Interviewer: The target is a response regulator from Halorussus.

Target sequence: MPDLPMPETPTVLIVDDNRPLADGFAQALHDEYETLTAYTAREARESLHEDVDVVLLDRRLPDTSGDRLLEEIRASGYDCRVAIVSAEEPTDGSDLDCDRYLTKPLSGVDAVRRAVSDLLDFDVSH

Starting minibinder: DRRRRIEEFLDQLEELLFRLFLRFLRRRRYRGGDNRRRVDRILDIFFETITYLDFLRNRLLRR

Here is the predicted structure of the unmutated complex.
């Protein structure tokens, strides 16, 4: 079968209760990825499915901590990559099972795009 | 009290900035052509500004 240009676009789920920031992530990524936004953990659970490739996850959510949502994602067997995006620095002894940690404030759009690209490259044979 | 008013001001400022940025980005994408460098500069300013305000909110208003 001949190669098709972009037969499957990776899907990024953005979970952050700061709506301007979450929608900004979507704007930064929409040229290269399918994006979904969720502003609460409940919305994130409703949007999660086996085709989501990357989750950008805020640790502070109004209904549940992002740390707990990460535990739920891992327990459910989804094979997505998770980047934590947080104003809190990672602490010694933190056992977060995330693939990447981004500390706010972010230094521009490339920080987000590079993180997503790197996470997808780890899953691909590169 | 004063802390509560500061938090309300930051909320309003973030919403205003988002509406202005979104409206500005839409005009650039649909009327000014598909100039990725200009869109990226706008996104850079937005990201640096909004994540810094979000960082300050978490540091200054939470105990």
């Amino acid at each position: 079968m001949p190669d098709l240009p972009m037969p499957e676009t990776p899907t990024v789920l953005i979970v952050d209760d700061n709506r301007p920031l979450a929608d900004g992530f979507a704007q930064a990524l929409h040229d290269e990825y399918e994006t979904l936004t969720a502003y609460t953990a409940r919305e994130a659970r409703e949007s999660l499915h086996e085709d989501v490739d990357v989750v950008l996850l805020d640790r502070r959510l109004p209904d549940t901590s992002g740390d707990r949502l990460l535990e739920e994602i891992r327990a459910s067997g989804y094979d997505c990559r998770v980047a934590i995006v947080s104003a809190e620095e990672p602490t010694d002894g933190s056992d977060l099972d995330c693939d990447r940690y981004l500390t706010k404030p972010l230094s521009g759009v490339d920080a987000v795009r590079r993180a997503v690209s790197d996470l997808l490259d780890f899953d691909v044979s590169h | 009290d004063r802390r509560r008013r500061i938090e309300e001001f930051l909320d309003q400022l973030e919403e205003l900035l988002f509406r202005l940025f979104l409206r500005f980005l839409r005009r650039r994408r649909y009327r000014g052509g598909d100039n990725r460098r200009r869109v990226d500069r706008i996104l850079d300013i937005f990201f640096e500004t909004i994540t810094y305000l979000d960082f300050l909110r978490n540091r200054l208003l939470r105990r």

Designer: All structures and binding changes here are computed, with none confirmed by measurement.

Interviewer: In the binder's second helix, F47 rests against target G24, F25, A28, G108, V109 and V112. Does F47->I raise, lower or preserve binding?

Designer: It raises predicted binding greatly, and this mutant becomes the parent sequence. I47 keeps only target F25 and G108, while binder T51 gains target F25 and binder D54 gains target L21. A smaller hydrophobic side chain may let the helix settle better.

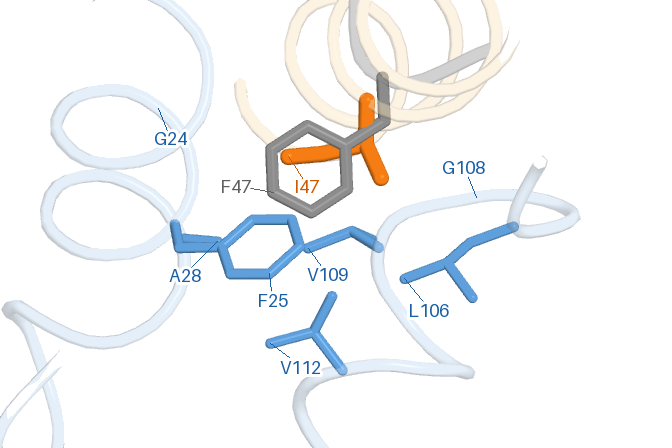
F47->I, with the old side chain gray, the new one orange, and target residues, including F25 and G108, blue. Throughout, dashed lines are the polar contacts of just the one model drawn; the description keeps to bonds found in a majority of the models.

Interviewer: Binder D11, in the first helix, has no steady target contact. Does D11->E undermine the parent sequence?

Designer: No, it is predicted to keep pace, and D11 stays. Glutamate keeps the charge and finds no partner either.

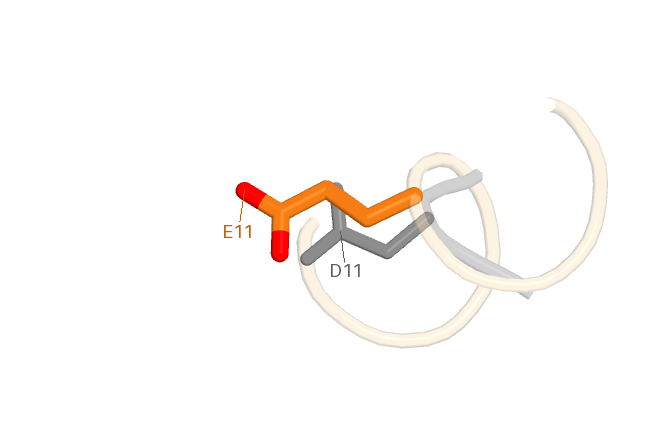
D11->E, with no target residue close enough to draw.

Interviewer: On that helix, F18 lies against target P20 and D23. How does F18->W affect the bound state?

Designer: The modelled complex is destabilised. Tryptophan keeps both partners, but binder I50, T51 and D54 lose contact with target P20, F25 and L21, respectively. Despite gains elsewhere, the larger ring may nudge the second helix out of place.

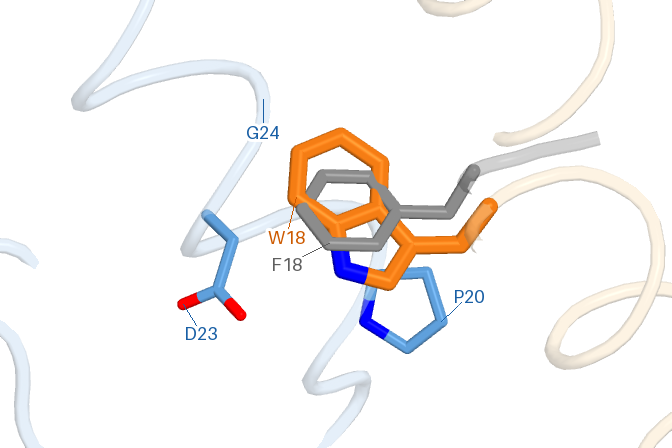
F18->W beside target P20, D23 and G24.

Interviewer: Binder E14 only grazes target N18 and P20. What happens with E14->D?

Designer: Predicted binding deteriorates. The shorter aspartate grazes the same pair, so the contacts don't explain the loss.

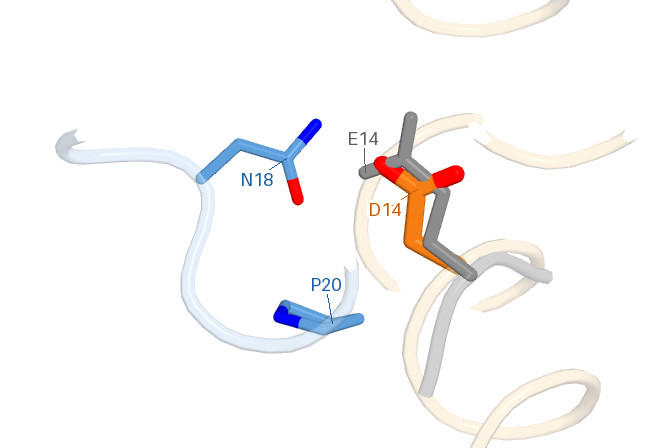
E14->D beside target N18 and P20.

Interviewer: Binder I47 sits against target F25 and G108. Which way does I47->Q move binding?

Designer: It lowers predicted binding sharply, and no reliable bound arrangement emerges. A polar amide probably sheds water at this greasy patch without finding hydrogen bonds to compensate.

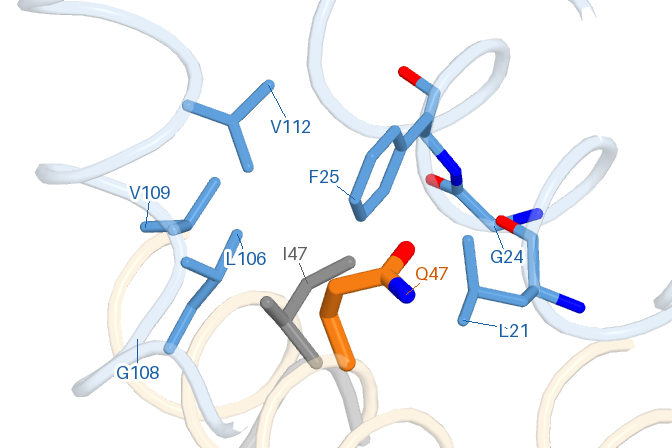
I47->Q laid onto the parent sequence's pose, near target F25, G108 and V112.

Interviewer: Back at binder E14, with its light touch on target N18 and P20, does E14->L undermine the interface?

Designer: Yes, severely, according to the prediction. Leucine still skims both residues, and binder D54 loses contact with target L21. A hydrophobic group may suit this partly polar edge poorly, though the contacts hardly explain so large a drop.

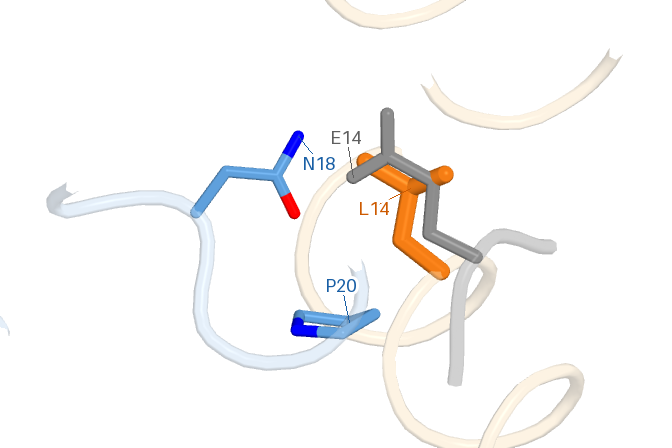
E14->L beside target N18 and P20.

Interviewer: D44, in the binder's second helix, hydrogen-bonds to the backbone of target V109. How would you characterise D44->T?

Designer: The computed bound state is stabilised, so the mutation joins the parent sequence. Threonine keeps that bond and also touches target G108. Binder E48 now meets target S107 and G108, bonding to the latter's backbone. A neutral hydroxyl group may fit against this loop more easily than a charged carboxylate.

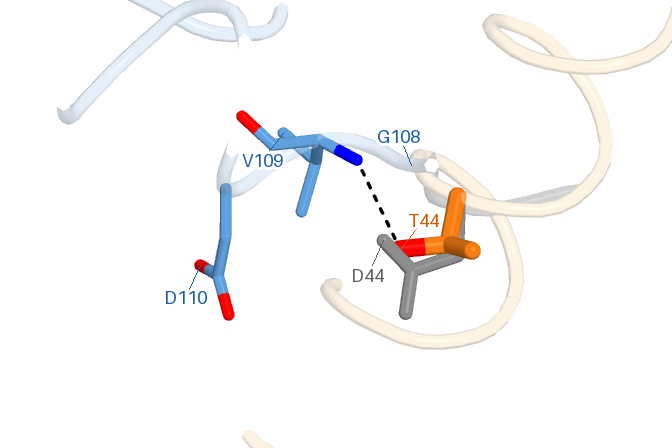
D44->T beside target G108, V109 and D110.

Interviewer: Binder T51 contacts target L21, F25, K104, P105 and L106, and hydrogen-bonds to the L106 backbone. What happens with T51->S?

Designer: Binding is expected to deteriorate. Serine keeps the hydrogen bond but loses target F25 and K104, suggesting that threonine's methyl group fills useful space.

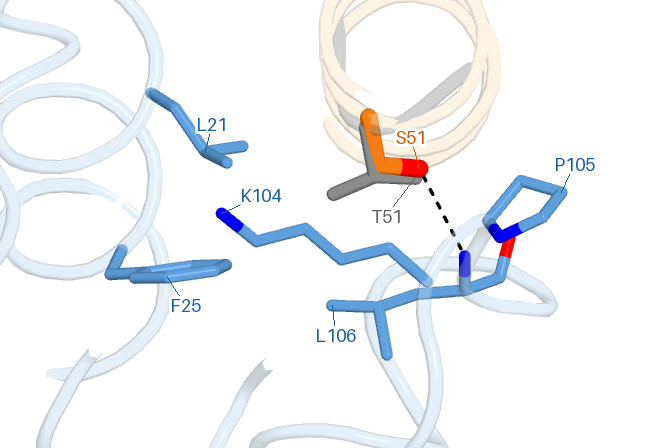
T51->S among target L21, F25, K104, P105 and L106.

Interviewer: F21, in the binder's first helix, leans on target Q27. Does F21->L raise, lower or preserve binding?

Designer: It raises predicted binding and is carried forward. The leucine scarcely reaches Q27, but binder F18 gains target G24 and Q27, and binder I47 gains target V112, although binder F46 leaves target P20. Removing the ring may give its neighbours room to close in.

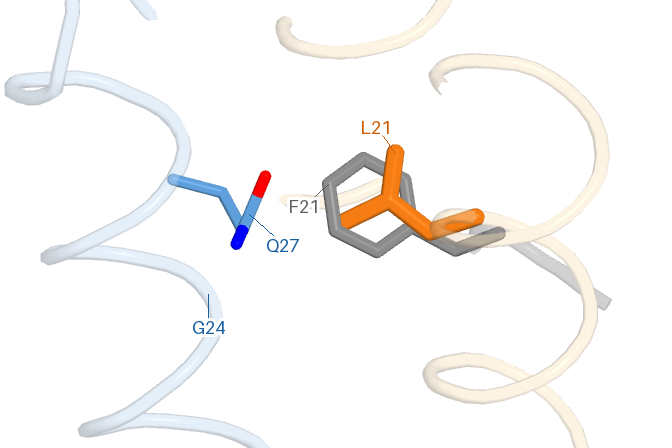
Binder F21->L beside target G24 and Q27.

Interviewer: On the binder's second helix, L43 touches target Q27, A28 and V109. Does L43->H undermine that fit?

Designer: No, it keeps pace in the prediction, and L43 stays. Histidine holds target A28 and V109 but loses Q27, and binder R29 loses a hydrogen bond to Q27. This site seems to tolerate some polarity.

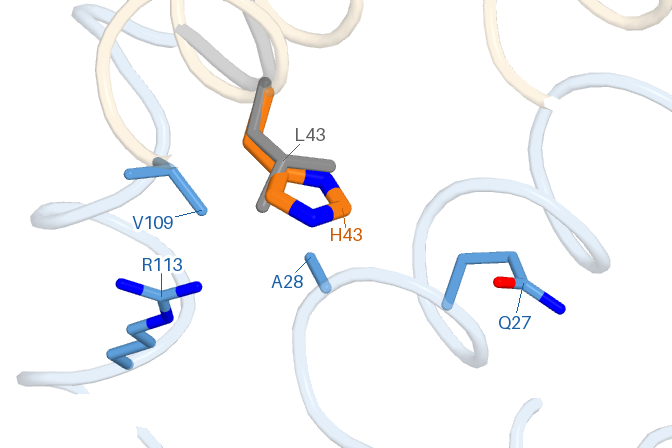
L43->H beside target Q27, A28, V109 and R113.

Interviewer: Binder T51 still sits between target L21, F25 and the K104 to L106 loop. How does T51->S affect the bound state of the updated parent sequence?

Designer: The modelled complex is again destabilised. The backbone bond survives, but serine loses target L21, F25 and K104, and binder F18 loses target G24 and Q27. Seeing this in two backgrounds strengthens the case for the methyl group.

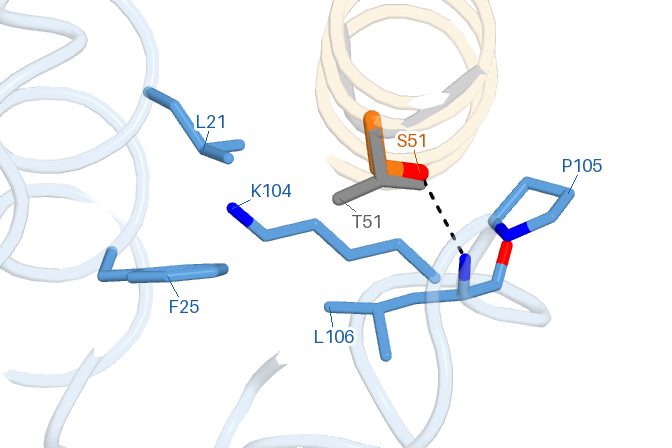
T51->S in the updated parent sequence, near target L21, F25 and L106.

Interviewer: E15, in the binder's first helix, just brushes target P20. What happens with E15->Q?

Designer: Predicted binding stays level, so E15 remains. Glutamine brushes P20 too, and binder E14 loses a hydrogen bond it makes to target N18 in the parent sequence. Neither that bond nor the charge at position 15 appears essential.

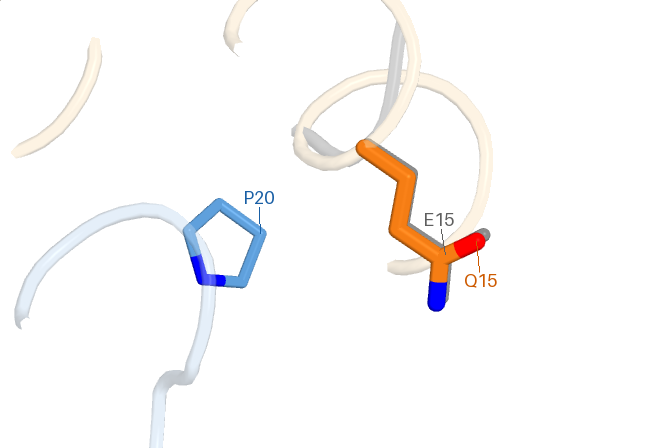
E15->Q beside target P20.

Interviewer: Further along that helix, R29 hydrogen-bonds to the side chain and backbone of target Q27. Does R29->E raise, lower or preserve binding?

Designer: It preserves computed binding, and the parent sequence stands. Glutamate has no lasting target contact, so arginine's bonds may be worth little, perhaps because water competes for them.

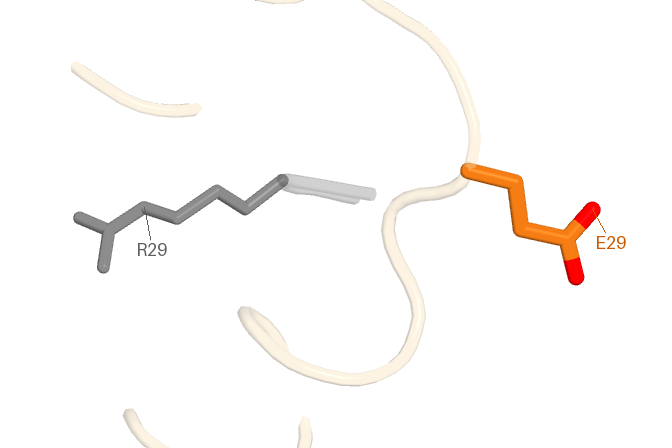
R29->E, with the old binder laid onto the new pose and no target residue close enough to draw.

Interviewer: Y52, in the binder's second helix, rests on target P105. Does Y52->V set the design back?

Designer: No, it is expected to keep pace, though it isn't adopted. Valine still touches the proline, so a small nonpolar surface seems sufficient.

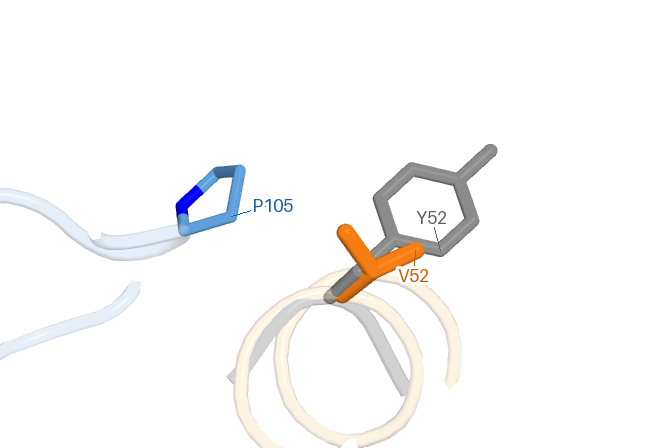
Y52->V beside target P105.

Interviewer: Returning to binder L43, against target Q27, A28 and V109, what is the impact of L43->F?

Designer: The bound state's predicted stability is about the same, so leucine stays. Phenylalanine keeps all three partners, while hydrogen bonds from binder R29 to target Q27 and binder N58 to target R60 disappear. There seems to be room for a ring, but no net reward.

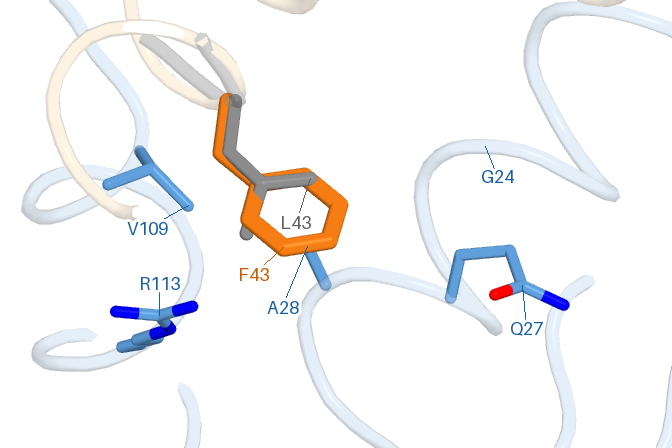
L43->F beside target Q27, A28 and V109.

Interviewer: Binder E14 now hydrogen-bonds to target N18 and lies against target P20. What happens with E14->S?

Designer: Computed binding stays level, and E14 is retained. Serine keeps P20 without the bond, so charge and length appear dispensable here. Polarity alone can't be the rule, since aspartate fares worse, albeit in an earlier parent sequence.

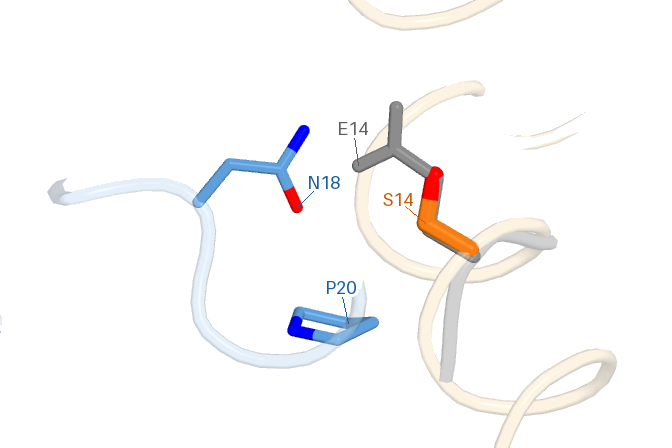
E14->S beside target N18 and P20.

Interviewer: Binder F18 now spans target P20, D23, G24 and Q27. Which way does F18->A move binding?

Designer: It lowers predicted binding. Alanine reaches only P20, while binder L43 loses target A28 and binder I47 loses target V112. With tryptophan also unfavourable, phenylalanine seems well sized for this helix face.

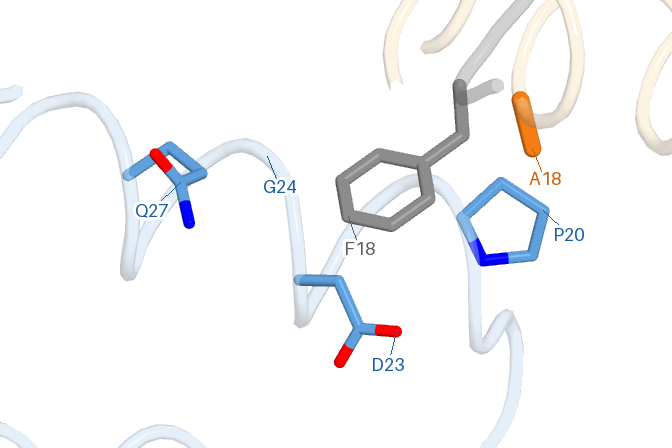
F18->A beside target P20, D23, G24 and Q27.

Interviewer: Which design comes out best overall?

Designer: The one carrying F47->I, D44->T and F21->L. It is predicted to bind far better than the start, with a confidently modelled interface.

Final sequence: DRRRRIEEFLDQLEELLFRLLLRFLRRRRYRGGDNRRRVDRILTIFIETITYLDFLRNRLLRR

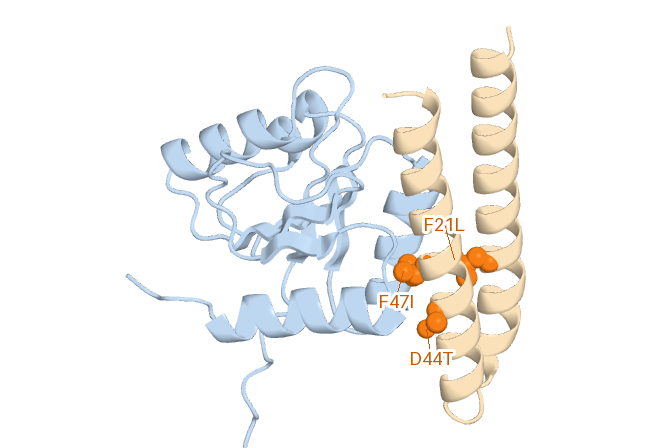
The final complex, with the target pale blue, the binder pale orange and the mutated side chains as orange spheres.

Interviewer: What does this target want from a binder?

Designer: The predictions favor a helix seated closely against target L21, F25 and the K104 to G108 loop. On the binder, that means a compact hydrophobic isoleucine at 47, and threonines at 44 and 51 that combine packing with hydrogen bonds to the target's backbone. The other helix does best with phenylalanine at 18 and the smaller leucine at 21. Modelled salt bridges join binder D40 to target R113 and binder D54 to target K104, though no mutant tests them.

Binder positions 11, 15, 29, 43 and 52 tolerate the mutations tried. The predictions argue against glutamine or phenylalanine at 47, serine at 51, tryptophan or alanine at 18, and leucine or aspartate at 14. They favor side chains that let their neighbours fit, even when those side chains touch less of the target themselves.